# Designing a helical minibinder against ClpS

The binding site on ClpS, the ATP-dependent Clp protease adapter protein from Roseobacteraceae, posed a problem of mixed chemistry. Methionine, phenylalanine and leucine side chains lay among acidic residues, histidines and loop backbone, so a binder had to cover nonpolar surface while accommodating the polar groups beside it. All structures and outcomes described here were computed, not measured.

Target sequence: MMMADGPKDGDDTELLTKTRPKTKRPPLYKVMLLNDDFTPMEFVVLVLERFFGLNHAQAFEIMLTVHKKGLAVVGVFSHEIAETKVAQVMDFARRHQHPLQCTMEKEE

Starting design, an 83-residue minibinder: TTVSEMEGWLRYLARAVKKHKREAKEAQEIVKELRKRGGAKADRLIRWYQKEYSDNLRRAKKDKLAYAFMLREMKAKEARLAQ

A model of the two together, with the target as the first chain:
């Protein structure tokens, strides 16, 4: 009986009905580092180890890709986590006086 | 990344440092010539070649640091492989 539905629960119910097409998975986002003329390679390795949980060998290989190719994907995350990673990397780089750019784009 | 690949990177970086230093020197020489000429057109070209000078110095500095880092990484890997 729908009469037991008191005040609309509002946001939680509306979000469920609005955001969940039955066949669609949640979008994921690539996080990328971009090459520049100032940021040392060693700093890029540090960023990858600290914020993306990569071991040294993995970080070193991605750093080389950034240098040679101009950019590299460093991880794939949900929207909120990707935004957090980008913000953390950008803040850390600026505090260390490096213009390193970190960006995200929807995967697909 | 193997030691052999790292040696290739060292050669590449050394060549890149030399290339960027040469290009910076060439840009600076052009600026000197333009300053002797003077005028508004020369002033605009001076700003362009000063940027070229600065860009190449930044690239050379970064590649010199990269060379030093790569050398340390290669020596560390050689030491591990000898164990």
């Amino acid at each position: 009986m729908m009469m037991a539905d008191g005040p609309k629960d509002g946001d939680d119910t509306e979000l469920l009905t609005k955001t969940r097409p039955k066949t669609k998975r949640p979008p994921l986002y690539k996080v990328m580092l971009l090459n520049d003329d100032f940021t040392p390679m060693e700093f890029v390795v540090l960023v990858l180890e600290r914020f993306f949980g990569l071991n040294h060998a993995q970080a070193f290989e991605i750093m080389l890709t950034v240098h040679k190719k101009g950019l590299a994907v460093v991880g794939v995350f949900s929207h909120e986590i990707a935004e957090t990673k980008v913000a953390q990397v950008m803040d850390f780089a600026r505090r260390h006086q490096h213009p390193l750019q970190c960006t995200m784009e929807k995967e697909e | 990344t193997t030691v052999s690949e790292m040696e290739g990177w060292l050669r590449y970086l050394a060549r890149a440092v030399k290339k960027h230093k040469r290009e910076a020197k060439e840009a600076q020489e052009i600026v000197k010539e333009l300053r002797k000429r003077g005028g508004a057109k020369a002033d605009r070209l001076i700003r362009w070649y000063q940027k070229e000078y600065s860009d190449n110095l930044r690239r050379a500095k970064k590649d010199k640091l990269a060379y030093a880092f790569m050398l340390r990484e290669m020596k560390a890997k050689e030491a591990r492989l000898a164990q």

Each step made one substitution in the working design, the best binder up to that point, and was judged against it.

1. Valine went in place of Trp9, a residue of the binder's first helix that lay against target Leu64 and His67. In summary, the prediction was a large setback, and tryptophan stayed. No reliable binding arrangement emerged, probably because the small, branched valine could not cover the same surface as the indole ring.

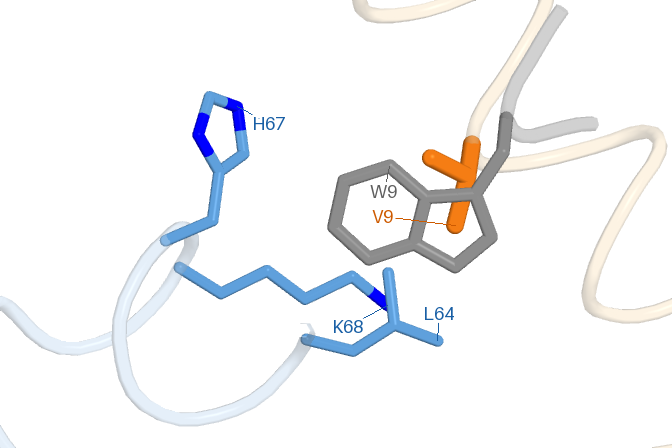
Valine in place of Trp9 near target Leu64, His67 and Lys68, with the old side chain gray, the new one orange and target residues blue. Only one of the repeated predictions is pictured each time, with dashes for its possible hydrogen bonds; the description keeps to bonds found in a majority of the models.

2. Arginine went in place of Glu73, a second-helix residue that hydrogen-bonded to target His56 and rested against His56 and Phe60. The direction of predicted binding was steeply downward, and glutamate stayed. The complex could not be modelled with confidence, perhaps because a long, positive side chain suited this spot poorly.

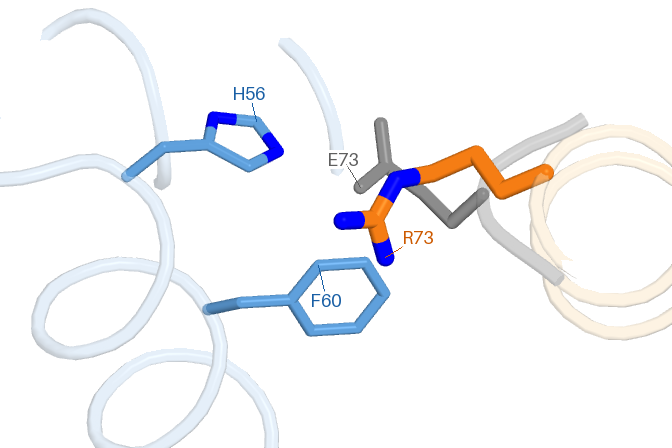
Arginine in place of Glu73, with target His56 and Phe60.

3. Asparagine went in place of Ala66, which touched target Met41 from the second helix. This variant was predicted to be a far stronger binder and became the working design. Asn66 kept the contact and added a hydrogen bond to the Met41 backbone. Binder Trp9 also reached Met41, while binder Lys62 lost its hydrogen bond to the target Thr39 backbone. The gain likely came from an amide satisfying a backbone group, which alanine's methyl could not do.

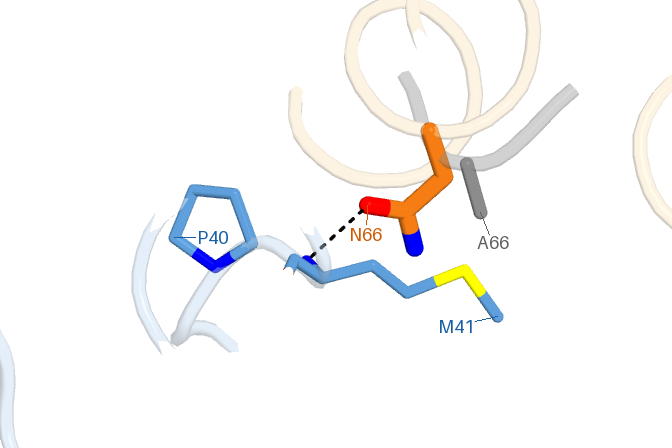
Asparagine in place of Ala66, with target Pro40 and Met41.

4. Isoleucine went in place of Glu73, the partner of target His56 and Phe60. The computed result was a neutral change, which was not carried forward. Ile73 touched only Phe60, and binder Lys62 lost its hydrogen bond to the target Asp36 backbone. The His56 bond thus seemed dispensable, at least with a nonpolar side chain against Phe60.

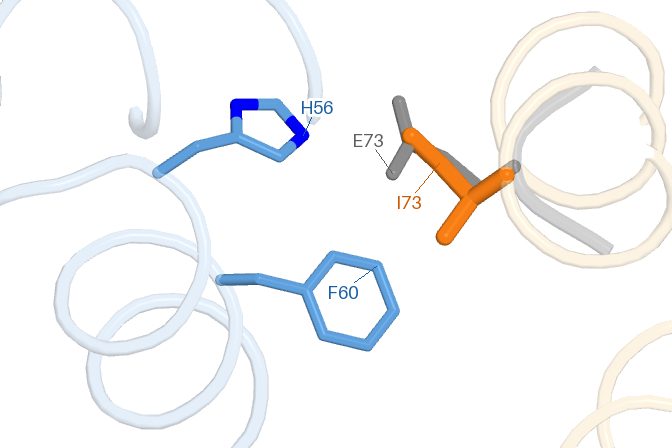
Isoleucine in place of Glu73, with target His56 and Phe60.

5. Serine went in place of Phe69, whose ring extended from the second helix to target Met41, Glu42, Val45 and Phe60. Predicted binding fell sharply, and phenylalanine stayed. The binder had no dependable placement, suggesting that a small polar residue left this largely nonpolar patch unfilled.

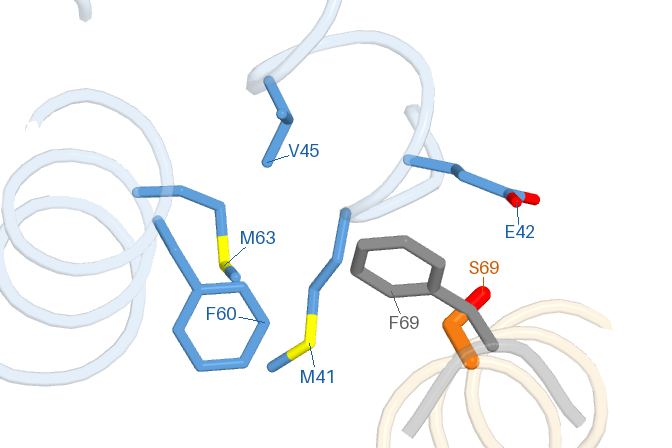
Serine in place of Phe69, with target Met41, Glu42, Val45, Phe60 and Met63.

6. Histidine went in place of Phe69, within the same cluster of target residues. The variant was modelled as a far weaker binder and was dropped. His69 still met Met41, Glu42 and Phe60 but missed Val45. Its ring was probably too small and polar to stand in for a phenyl group.

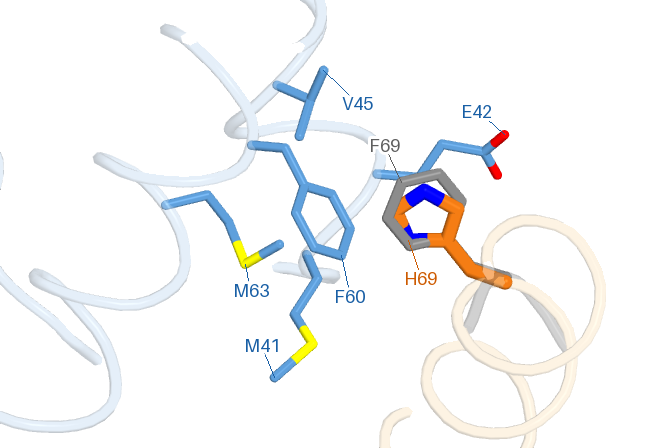
Histidine in place of Phe69, with target Met41, Glu42, Val45, Phe60 and Met63.

7. Tyrosine went in place of Thr1, in the binder's N-terminal loop. Threonine touched target Phe60 and Leu64 and hydrogen-bonded to Glu61 through both side chain and backbone. The prediction was a setback, and threonine stayed. Tyr1 lay against Phe60 and Glu61 and kept the backbone bond, but lost the side-chain bond and the Leu64 contact, which may have carried some cost in this design.

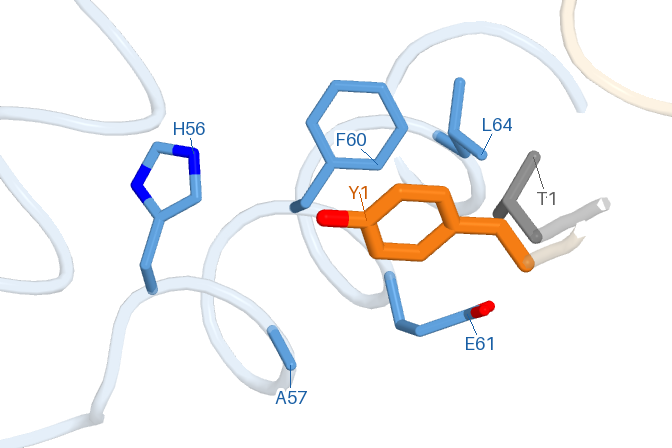
Tyrosine in place of Thr1, with target residues including Phe60, Glu61 and Leu64.

8. Isoleucine went in place of Phe69, which sat among target Met41, Glu42, Val45 and Phe60. Expected binding moved far downward, and the substitution was discarded. No convincing complex was obtained. Hydrophobicity alone appeared insufficient without the reach and flat face of the ring.

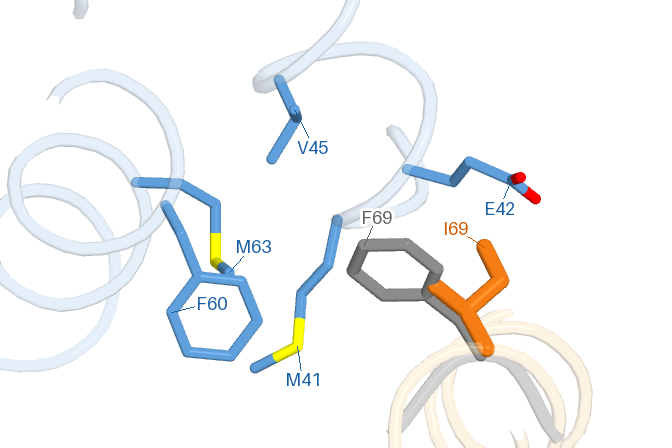
Isoleucine in place of Phe69, overlaid on the earlier design's pose, with target Met41, Glu42, Val45, Phe60 and Met63.

9. Aspartate went in place of Gly8, a first-helix residue with no consistent target contact. The variant was predicted to be a stronger binder and became the working design, retaining Asn66. Asp8 made no lasting contact either, and binder Lys62 lost its bond to the target Asp36 backbone, so the contacts did not explain the gain. Replacing flexible glycine may have steadied the helix beside Trp9.

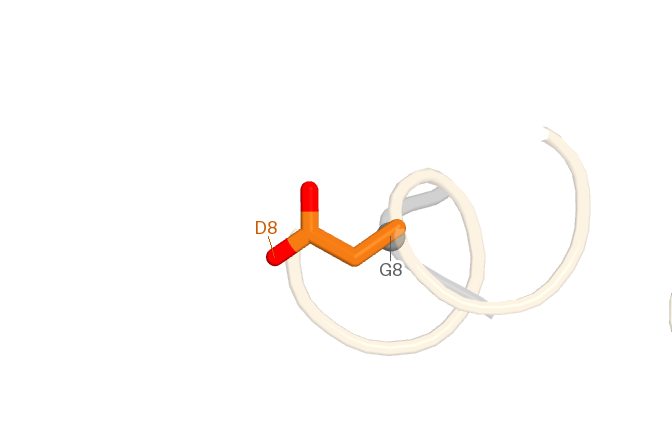
Aspartate in place of Gly8, with no target residue near enough to be drawn.

10. Leucine went in place of Met70, which leaned on target Phe60 from the second helix. The modelled outcome was a setback, and methionine stayed. Leu70 touched Met41 as well as Phe60, while binder Lys62 regained its bond to the target Asp36 backbone and lost contact with Pro40. The contacts gave no clear cause, though branched leucine may have fitted less comfortably than flexible methionine.

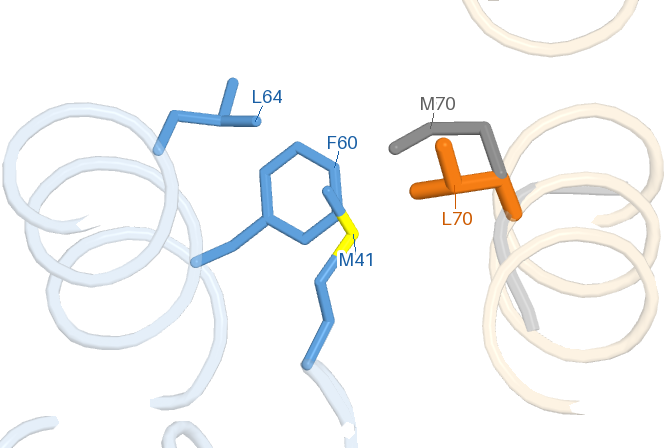
Leucine in place of Met70, with target Met41, Phe60 and Leu64.

11. Arginine went in place of Glu73, now in the design carrying Asp8, where glutamate still engaged target His56 and Phe60. Predicted binding dropped steeply, and glutamate stayed. Arg73 retained only Phe60, which binder Met6 no longer touched. Binder Lys62 shifted its hydrogen bond from the backbone of target Asp37 to that of Asp36 and left Pro40. Since isoleucine had given up His56 without penalty, arginine's charge or length was the likelier cause.

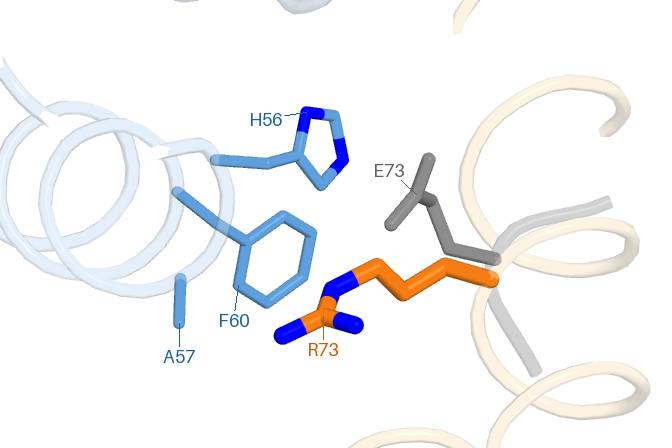
Arginine in place of Glu73, with target His56, Ala57 and Phe60.

12. Valine went in place of Phe69, the ring contacting target Met41, Glu42, Val45 and Phe60. This variant was computed to be a much weaker binder and was set aside. Its position on the target was uncertain, and like isoleucine, valine presumably could not span the patch.

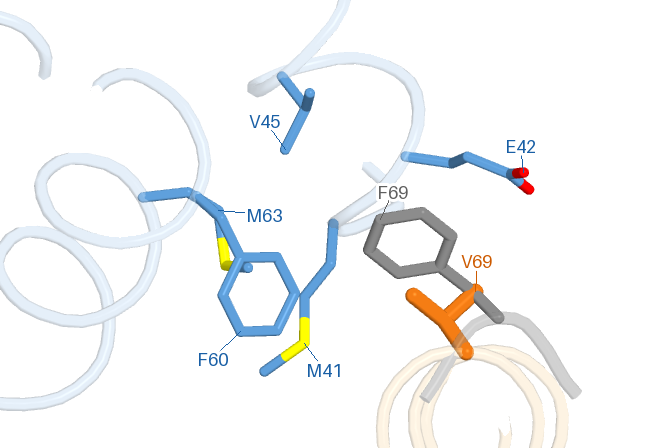
Valine in place of Phe69, with target Met41, Glu42, Val45, Phe60 and Met63.

13. Serine went in place of Met70, the neighbor of target Phe60. The prediction amounted to a large setback, and methionine stayed. Ser70 only grazed Met41. Binder Thr1 and Trp9 lost touch with target Phe60 and Lys68, respectively, although Lys62 regained its bond to the target Asp36 backbone. Together with the leucine result, this suggested that both nonpolar bulk and shape mattered here.

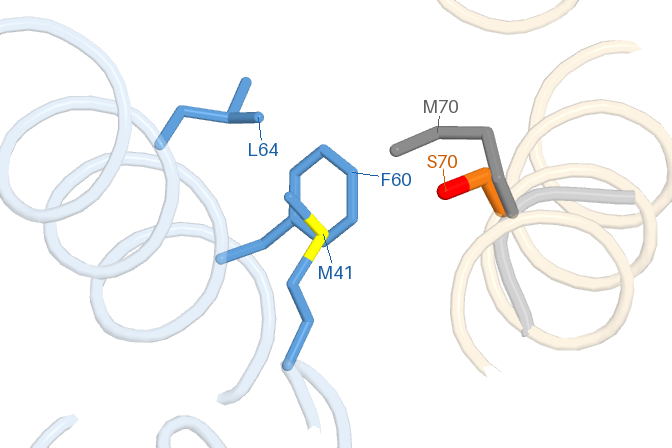
Serine in place of Met70, with target Met41, Phe60 and Leu64.

14. Tyrosine went in place of Thr1, this time with Asp8 present. Threonine still touched target Phe60 and Leu64 and hydrogen-bonded to Glu61. Predicted binding stayed about level, and the substitution was not adopted. Tyr1 kept only Phe60, and binder Lys62 lost contact with target Pro40. The Glu61 bonds therefore seemed inessential, and the contacts did not explain the difference from step 7.

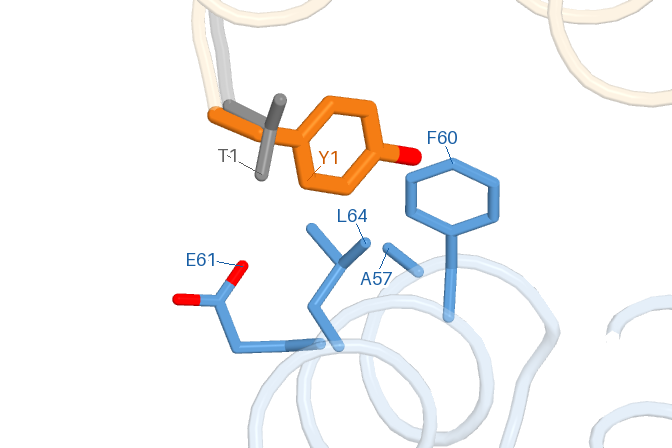
Tyrosine in place of Thr1, with target Ala57, Phe60, Glu61 and Leu64.

15. Glutamate went in place of Phe69, which faced target Met41, Glu42, Val45 and Phe60. The variant was expected to bind far more weakly and was not kept. Modelling yielded no trustworthy arrangement. Loss of the phenyl ring was probably enough to account for this, and a negative charge near Glu42 may have added to the cost.

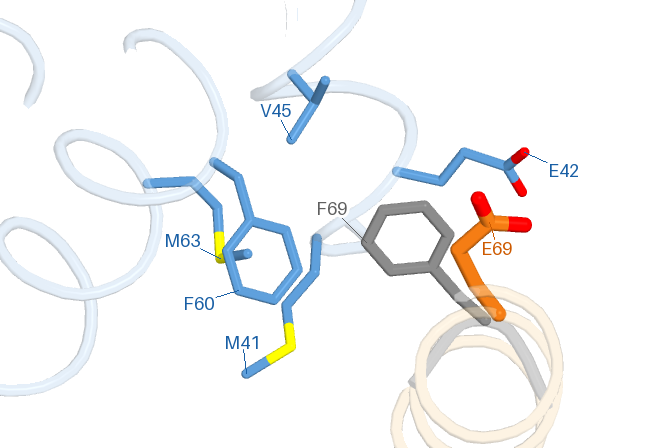
Glutamate in place of Phe69, overlaid on the earlier design's pose, with target Met41, Glu42, Val45, Phe60 and Met63.

16. Tyrosine went in place of Leu71, a second-helix residue without a persistent target contact. The prediction was a neutral change, and leucine stayed. Tyr71 did not engage the target either, although binder Leu65 gained a contact with target Pro40. The position probably lay outside the interface.

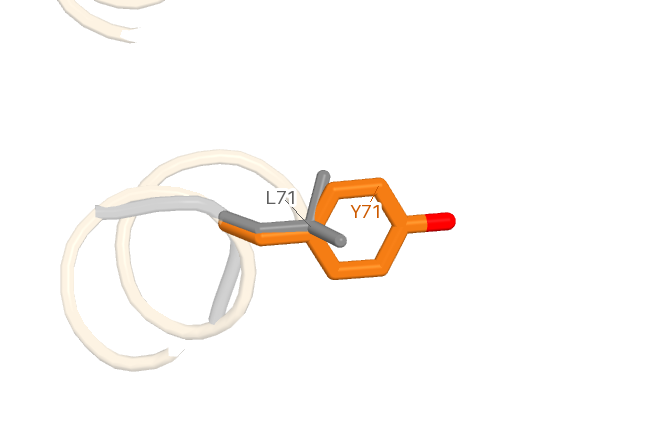
Tyrosine in place of Leu71, with no target residue near enough to be drawn.

17. Phenylalanine went in place of Arg72, which formed a salt bridge from the second helix to target Glu42. Computed binding showed no clear movement, and arginine stayed. Phe72 found no regular partner on the target. The salt bridge apparently contributed little, as is common for charge pairs exposed to water.

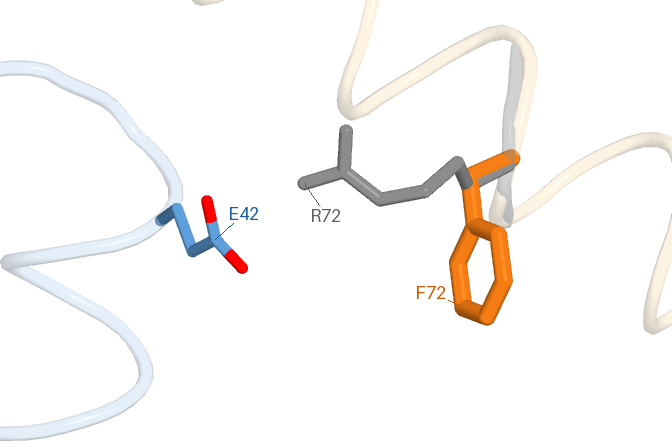
Phenylalanine in place of Arg72, with target Glu42.

The best design overall came from step 9 and carried asparagine in place of Ala66 and aspartate in place of Gly8. It was predicted to bind far better than the starting design, with a confidently modelled interface.

Final sequence: TTVSEMEDWLRYLARAVKKHKREAKEAQEIVKELRKRGGAKADRLIRWYQKEYSDNLRRAKKDKLNYAFMLREMKAKEARLAQ

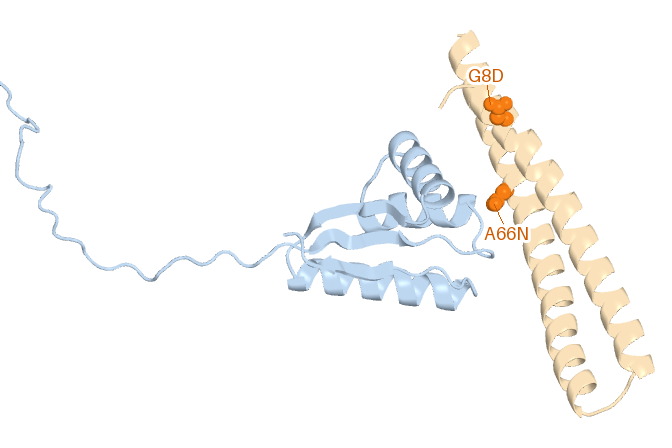
The whole final complex, with the target pale blue, the binder pale orange and the substituted side chains, Asp8 and Asn66, as orange spheres.

For this target, the predictions favored large nonpolar side chains over Met41, Val45, Phe60 and Leu64. Binder position 69 needed phenylalanine, since serine, histidine, isoleucine, valine and glutamate all fared far worse. Position 9 favored tryptophan over valine, and position 70 favored methionine over leucine and especially serine. Beside this core, the predictions rewarded asparagine at 66, bonded to the target Met41 backbone. Away from the contacts, they preferred aspartate to glycine at 8.

Other binder positions were more forgiving: 71 accepted tyrosine, 72 could lose its salt bridge, and 73 took glutamate or isoleucine, while threonine was the safer choice at 1. Binder Asp55, Arg58, Arg59 and Lys62 met the target loop from Asp37 to Pro40, but like Met6 they were never varied, so their needs remained unknown. Above all, the predictions favored keeping the side chains at 9, 69 and 70 large and nonpolar, and avoiding arginine at 73.